The starting design is an antibody Fv that sits against a DUF1653 domain-containing protein from Pseudomonadota, using loops from both VH and VL.

Target sequence: MVRYRHYKGGIYELVCEATLESDPTVTMIVYKAANGTIWTRPASVFFELVEVDGATVPRFAPINQALPATGI

Starting design: VH: QVQLVQSGAEVKKPGASVKVSCKAFGYTFTSHRMHWVRQAPGQGLEWVGWIFPAYDFANYAQKFQGRVTMTRDTSISTAYMELSRLRSDDTAVYYCARQNRVLFALDIWGQGTMVTVSS VL: DIQMTQSPSSVSASVGDRVTIACRASEIVFPLVNWYQQRPGKAPQLLIYATLLLQSGVPSRFSGSGSGTDFTLTINSLQPEDFATYYCQQRDNPHWTFGGGTKLEIK

Computed backbone of the complex, before any changes:
């Protein structure tokens, strides 16, 4: 399960990336909120940097899952 | 089991064209972009481009624009890369690789196809 | 196109060593830098995706980090099977690019 943290604190599950039919050079990120609703936005927006209290941070940051030996 | 199986080695003269095939097994071929990456002997990896099989739509590295054509046949789950006006510095192993829709990366690679261009 | 500059081009190390490989992008990129391992005579294999996440089956001694233009791959406690060439790769539109590679050799 690939997960991201929104800069406002919410945790989202990555469902997949998708191709925008009207412009196939655009990658859409499909993601699921904790309440089970499914959302999409362009990769350029999903991964952009935002300003929070004078700091520049990712809108969505990947959550490190670097312990595959335990699977937890 | 998910795998990519490529066509056999090719020997070509300068000025000719080569068409390499990549057959996909064990996944929905039209749901994933297919990339082509080459590696000259003793050199690093060089991205050639991708095709999105659902629409016969492709995007190429600037270096290959005008010389490369990527196509596919969805009825046999096969992607193709054709490189024209071959030069000796096109000698390389050519790989196809599947773009994973969740990992944002090339997770499955074909075995590679050696293309040798010599006079 | 975005250039990915990898350093060092080669490194000599012993089993048990800690090795860090750097990759610098010519401009700010999405935190979607991938790392591939290629053993001699073999196709590349995905090692790390999204800058820091391990592909299934990759040992925990591998880790990735970075943001903006500066990215790293770290191998803690090298094992004999880790002697290979490592490539970083960015996937921002419009084109994907690989770093030049870092050959990790046994000392």
């Amino acid at each position: 399960m690939v997960r991201y943290r929104h800069y406002k604190g919410g945790i989202y599950e990555l469902v997949c990336e998708a191709t925008l039919e009207s412009d196939p050079t655009v990658t859409m990120i499909v993601y699921k909120a904790a309440n089970g609703t499914i959302w999409t936005r362009p990769a350029s927006v999903f991964f952009e940097l935002v300003e929070v209290d004078g700091a520049t941070v990712p809108r969505f940051a990947p959550i490190n899952q670097a312990l595959p030996a335990t699977g937890i | 089991q998910v795998q990519l199986v490529q066509s056999g080695a090719e020997v070509k003269k300068p000025g000719a064209s080569v068409k390499v095939s990549c057959k996909a097994f064990g996944y929905t071929f039209t749901s994933h972009r297919m990339h082509w990456v080459r590696q000259a002997p003793g050199q690093g990896l060089e991205w050639v481009g991708w095709i999105f099989p659902a629409y016969d739509f492709a995007n190429y590295a600037q270096k290959f624009q005008g010389r490369v054509t990527m196509t596919r046949d969805t009825s046999i789950s096969t992607a193709y890369m054709e490189l024209s006006r071959l030069r000796s510095d096109d000698t390389a192993v050519y790989y196809c690789a599947r773009q994973n829709r969740v990992l944002f990366a090339l997770d499955i690679w074909g075995q590679g196809t050696m293309v040798t261009v010599s006079s | 196109d975005i250039q990915m500059t990898q350093s060092p081009s080669s490194v000599s190390a012993s089993v048990g060593d800690r090795v860090t490989i750097a990759c610098r992008a010519s401009e700010i990129v999405f935190p979607l830098v991938n790392w591939y391992q290629q053993r001699p005579g073999k196709a590349p294999q995905l090692l790390i995706y999204a800058t820091l996440l391990l592909q299934s089956g990759v040992p925990s001694r591998f880790s990735g980090s970075g943001s903006g233009t500066d990215f790293t791959l770290t191998i803690n406690s090298l094992q004999p099977e880790d002697f290979a060439t490592y490539y970083c790769q960015q996937r921002d539109n419009p084109h994907w690019t690989f770093g030049g590679g870092t050959k990790l050799e046994i000392k």

Numbering is sequential along each chain. VH Arg33, Tyr55 and Phe57 meet the target loop running from Glu21 to Thr25. VH Phe104 lies against the target's strand residue Glu17, which forms a salt bridge with VL Arg91, while VL Phe30, Pro31 and Leu32 gather around Phe47 on a target helix. Structures and outcomes alike are computed, not measured: every statement about binding rests on a prediction for the interface.

## Trial 1: VH 52

VH Phe52Leu raises computed binding over the start. In CDR-H2, the phenylalanine only grazes target Thr19, whereas leucine rests against target Pro24. The smaller side chain may fit more easily beside this loop. This variant becomes the running best.

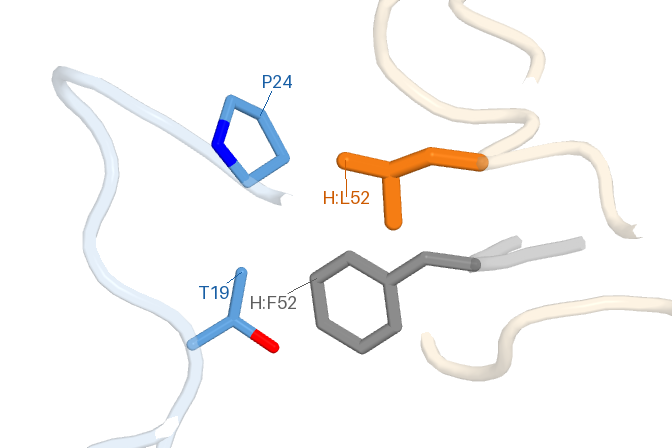
VH Phe52Leu beside target Thr19 and Pro24, with the old side chain gray, the new one orange and target residues blue. The close-ups each come from a single predicted structure, whose polar contacts are dashed; the text goes by what most predictions agree on, which may be fewer bonds.

## Trial 2: VH 104 and VL 94

With VH Phe104Leu + VL Pro94Ala, computed binding goes up, and both edits are kept. In CDR-H3, Leu104 stays against target Glu17, giving up a backbone hydrogen bond to it and contacts with Ala18 and Thr27, but reaching Phe47, a natural hydrophobic partner. VL Ala94 brushes target Thr25. Either edit could be responsible.

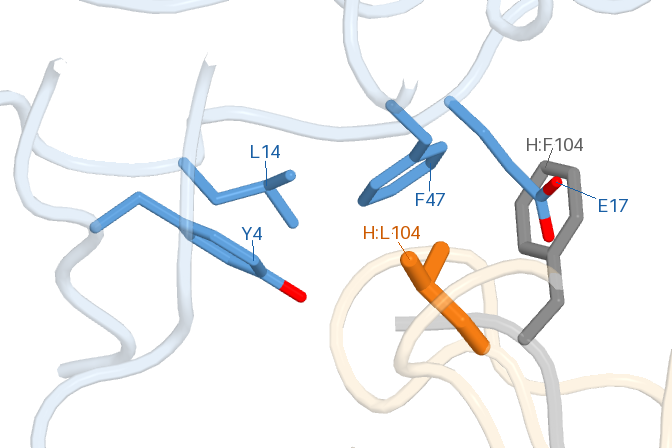
VH Phe104Leu near target Glu17 and Phe47, with the old binder superimposed on the new pose.

## Trial 3: VL 93

VL Asn93Tyr is less likely to bind than the running best, by the model, and is dropped. This CDR-L3 position keeps faint contacts with target Thr25 and Thr27 but loses those with Ala43 and Ser44. VL Phe30 also leaves target Ser44, suggesting that the bulky ring shifts VL.

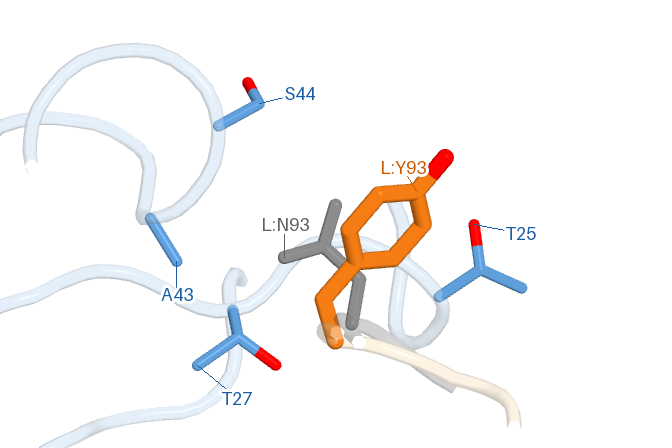
VL Asn93Tyr with target Thr25, Thr27, Ala43 and Ser44.

## Trial 4: VH 57 and VL 32

VH Phe57Ile + VL Leu32Ile lowers computed binding, so neither stays. VH Ile57 holds target Pro24 but misses Thr25, while VL Ile32 still meets target Phe47. Lost ring coverage is a plausible cause, though the edits are not separated.

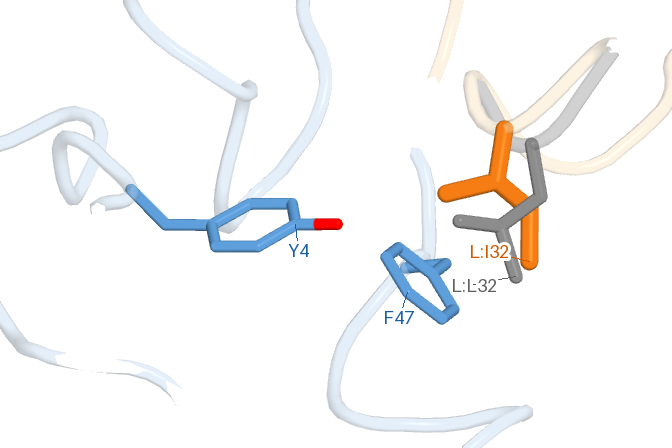
VL Leu32Ile beside target Tyr4 and Phe47.

## Trial 5: VL 30 and 32

After VL Phe30Trp + VL Leu32Phe, computed binding falls sharply, and the pair is discarded. VL Phe32 keeps target Phe47, but VL Trp30 leaves the helix for target Pro58, Ala61 and Pro62. VH Arg33 also changes hydrogen-bond partners, so two enlarged CDR-L1 side chains appear to reseat the binder.

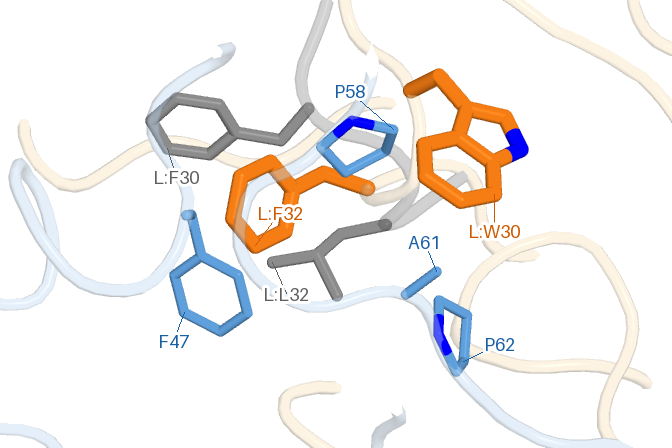
VL Phe30Trp + VL Leu32Phe with target Phe47, Pro58, Ala61 and Pro62, the old binder overlaid on the new pose.

## Trial 6: VH 57

VH Phe57Trp sends computed binding down and is not kept. Like isoleucine, tryptophan retains target Pro24 and loses Thr25. Phenylalanine seems to have the shape to cover both, which extra bulk does not replace.

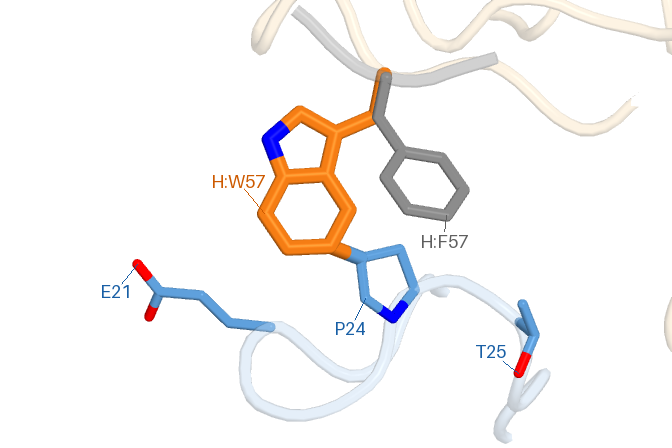
VH Phe57Trp near target Glu21, Pro24 and Thr25.

## Trial 7: VL 30 and 52

VL Phe30Tyr + VL Leu52Ser is more likely to bind, by the model, and both edits join the running best. Tyr30 preserves the ring's contacts with target Ala43, Ser44 and Phe47 and adds a hydrogen bond to the Ser44 backbone. In CDR-L2, Ser52 loses target Asn64 and only skims Pro62. The new bond may outweigh the lost packing, but neither edit is tested alone.

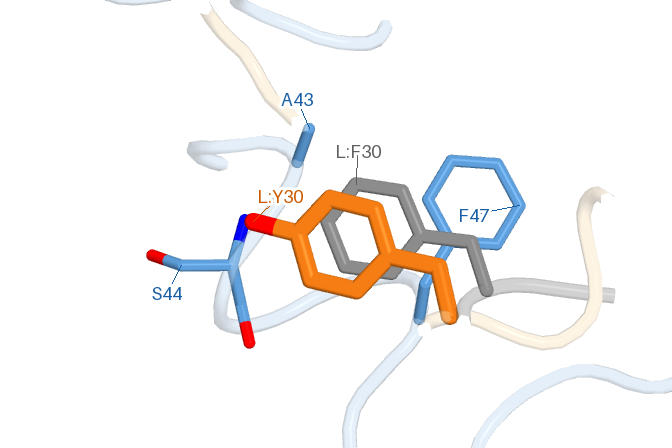
VL Phe30Tyr against target Ala43, Ser44 and Phe47.

## Trial 8: VH 100 and VL 50

VH Asn100Tyr + VL Ala50Met brings a large drop in computed binding and is rejected. Beforehand, VH Asn100 lightly touches target Glu17, as VL Ala50 does target Tyr4 and Pro62. Larger side chains may lack room, but the variant's pose is too uncertain to tell.

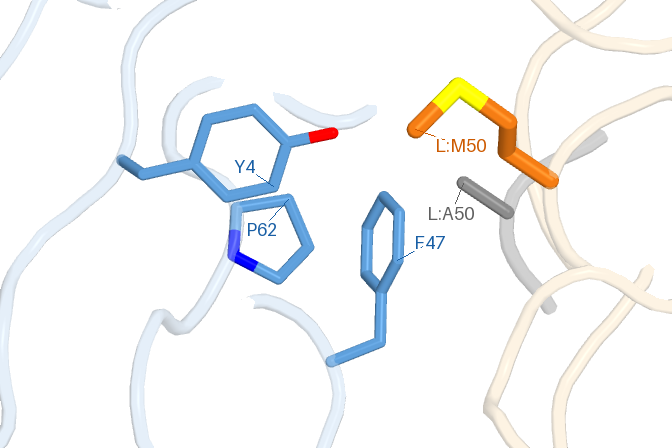
VL Ala50Met with target Tyr4, Phe47 and Pro62.

## Trial 9: VL 55

VL Gln55Arg leaves computed binding about the same, and the running best stands. Neither residue makes a lasting target contact from this part of CDR-L2, so the added charge probably has little to act on.

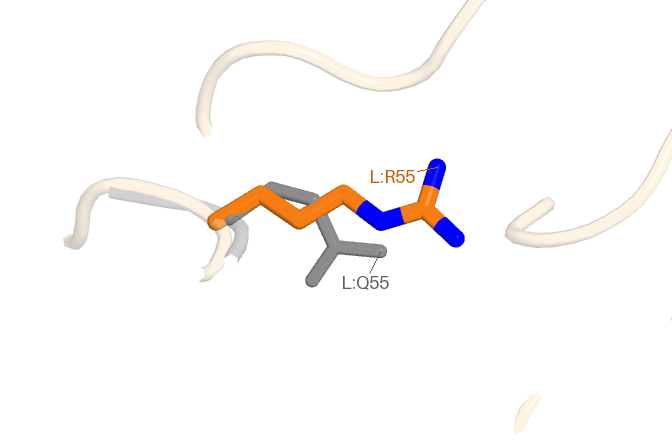
VL Gln55Arg, with no target residue near enough to draw.

## Trial 10: VH 102

With VH Val102Ile, computed binding is essentially unchanged, so valine stays. Both residues lie against target Val2, and the longer isoleucine also reaches target Leu14. That extra hydrophobic contact brings no evident benefit.

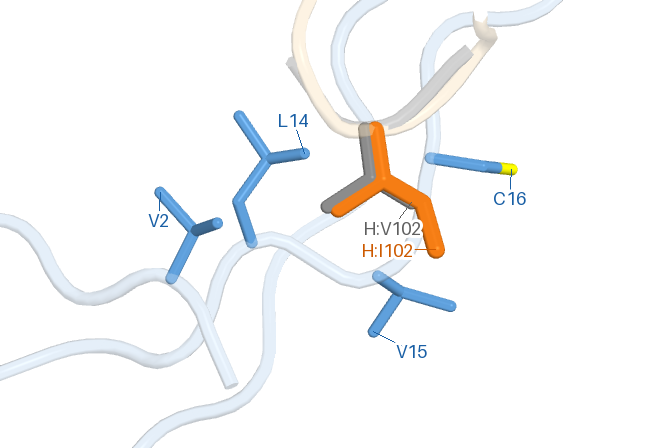
VH Val102Ile among target Val2, Leu14, Val15 and Cys16.

## Trial 11: VL 32

VL Leu32Lys is far less likely to bind, by the model, and leucine is retained. Leucine sits against target Phe47, whereas the lysine variant cannot be placed reliably. Burying a charge in this hydrophobic contact is the likely cost.

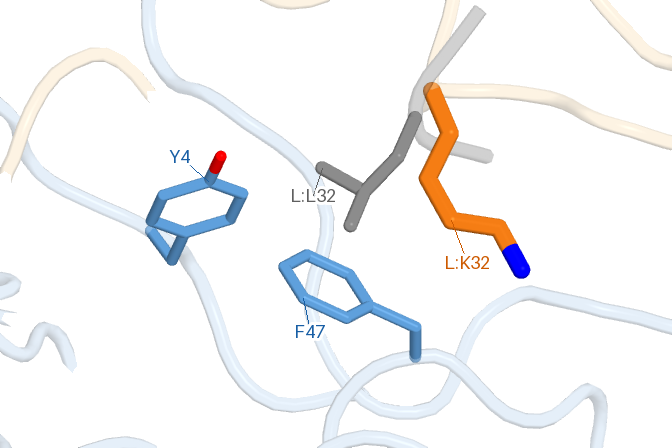
VL Leu32Lys beside target Tyr4 and Phe47.

## Trial 12: VL 93

VL Asn93Asp lifts computed binding and is carried forward. Asparagine simply leans on target Thr27. Aspartate contacts both Val26 and Thr27, with hydrogen bonding to Thr27 that involves each partner's backbone. Since size hardly changes, the gain probably reflects a better polar match to this loop.

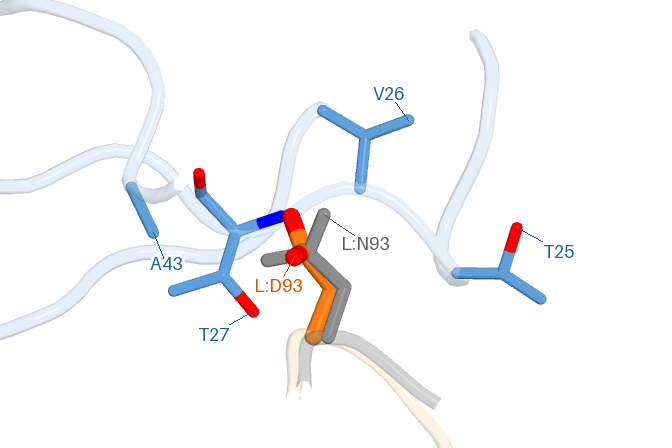
VL Asn93Asp with target Thr25, Val26, Thr27 and Ala43.

## Trial 13: VH 50 and VL 31

VH Trp50Ile + VL Pro31Met cuts computed binding steeply and is set aside. VH position 50 loses its slight touch on target Pro24, while VL Met31 adds target Ala43 to its Phe47 contact. Elsewhere, VH Arg33 and VL Tyr30 lose their hydrogen bonds to the target backbone. The broad tryptophan, the rigid proline or both may hold their neighbours in position.

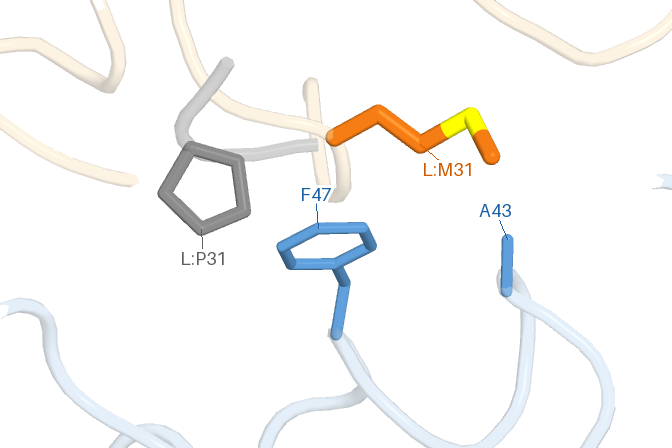
VL Pro31Met near target Ala43 and Phe47, with the old binder superimposed on the new pose.

## Trial 14: VH 104

With VH Leu104Pro, computed binding plunges, so leucine stays. Leucine spans target Glu17 and Phe47, and no dependable pose emerges for its replacement. Proline has less reach and restricts the backbone, which could distort CDR-H3.

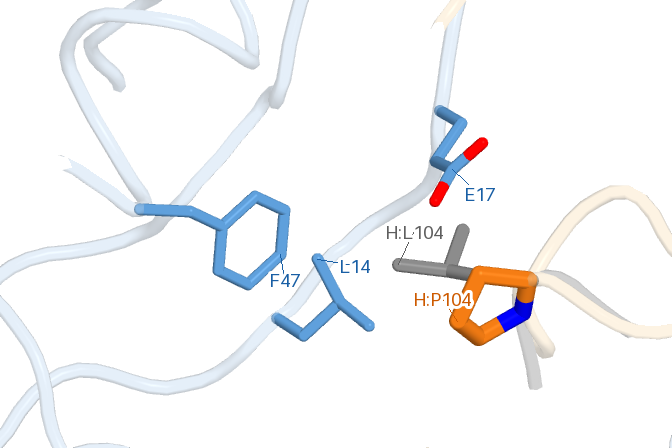
VH Leu104Pro with target Leu14, Glu17 and Phe47.

## Trial 15: VL 32 and 94

VL Leu32Trp + VL Ala94Tyr makes binding much less likely, by the model, and neither edit is kept. In the running best, these positions meet target Phe47 and Thr25 respectively. Large rings may crowd either site, though the variant gives no trustworthy pose to check.

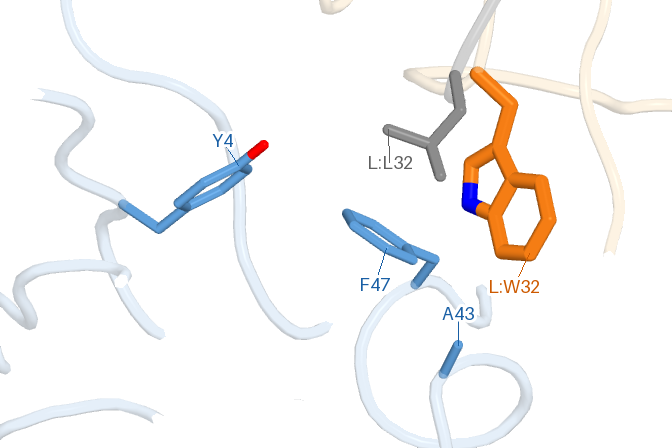
VL Leu32Trp near target Tyr4, Ala43 and Phe47.

## Trial 16: VH 102 and VL 93

VH Val102Pro + VL Asp93Gly drives computed binding far down and is dropped. VH Pro102 keeps target Val2 and adds Leu14, but VL Gly93 loses its hold on target Val26 and Thr27. VH Arg33 and Phe57 also release target Pro24, suggesting a wider loosening along that loop.

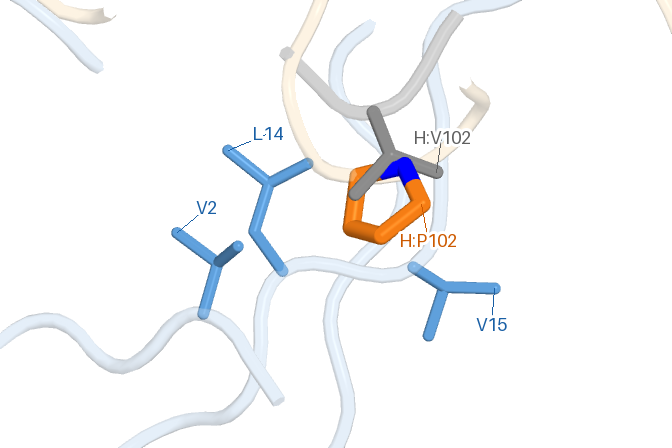
VH Val102Pro beside target Val2, Leu14 and Val15.

## Trial 17: VH 55 and VL 30

After VH Tyr55Arg + VL Tyr30Trp, computed binding holds roughly level, and both tyrosines stay. VH Arg55 trades packing against target Glu21 for a hydrogen bond to its backbone. VL Trp30 covers the helix without the bond to target Ser44. Tryptophan can therefore fit here with VL Leu32 alongside, although the two edits might offset each other.

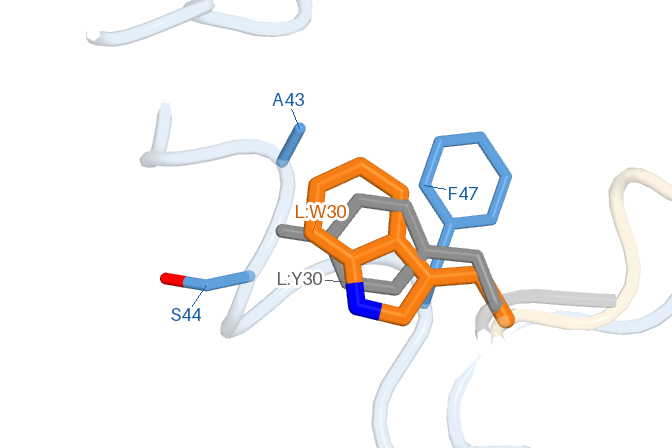
VL Tyr30Trp against target Ala43, Ser44 and Phe47.

## Trial 18: VL 93

VL Asp93Gly alone reduces computed binding, and aspartate remains. The packing on target Val26 and Thr27 disappears, as do the hydrogen bonds to Thr27. The fall is smaller than in trial 16, implying that VH Val102Pro adds harm in that pair.

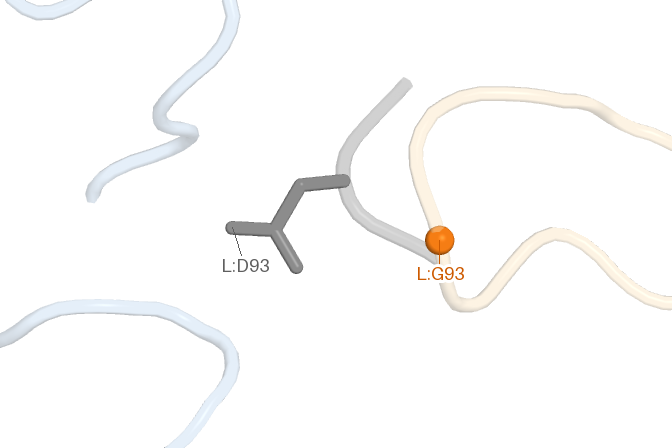
VL Asp93Gly, with the old binder overlaid on the new pose and no target residue close enough to draw.

## What the target wants

The overall best is the design from trial 12, which is far more likely to bind than the start, by the model. It carries VH Phe52Leu + VH Phe104Leu + VL Phe30Tyr + VL Leu52Ser + VL Asn93Asp + VL Pro94Ala.

Final design: VH: QVQLVQSGAEVKKPGASVKVSCKAFGYTFTSHRMHWVRQAPGQGLEWVGWILPAYDFANYAQKFQGRVTMTRDTSISTAYMELSRLRSDDTAVYYCARQNRVLLALDIWGQGTMVTVSS VL: DIQMTQSPSSVSASVGDRVTIACRASEIVYPLVNWYQQRPGKAPQLLIYATSLLQSGVPSRFSGSGSGTDFTLTINSLQPEDFATYYCQQRDDAHWTFGGGTKLEIK

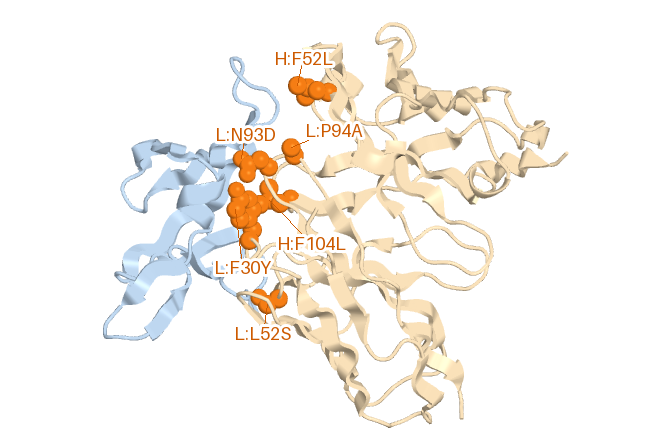
The whole final complex, with the target pale blue, the binder pale orange and side chains that differ from the start as orange spheres.

The predictions favor a hydrophobic collar around target Phe47, made of VL Tyr30, Pro31 and Leu32 with VH Leu104, the tyrosine also bonding to the helix backbone. In the confidently modelled final interface, target Glu17 takes polar partners: a salt bridge from VL Arg91 and hydrogen bonds with VH Gln99 and the VH Arg101 backbone. Along target Thr19 to Thr27, the favored arrangement has leucine at VH 52, phenylalanine at VH 57, and hydrogen bonding from VH Arg33 and VL Asp93.

The predictions disfavor lysine at VL 32, proline at VH 104, tryptophan at VH 57, and glycine or tyrosine at VL 93. Large rings at VL 32 also fare badly, though they appear only in paired edits. Across this surface, close fit and backbone hydrogen bonds seem to count for more than added bulk.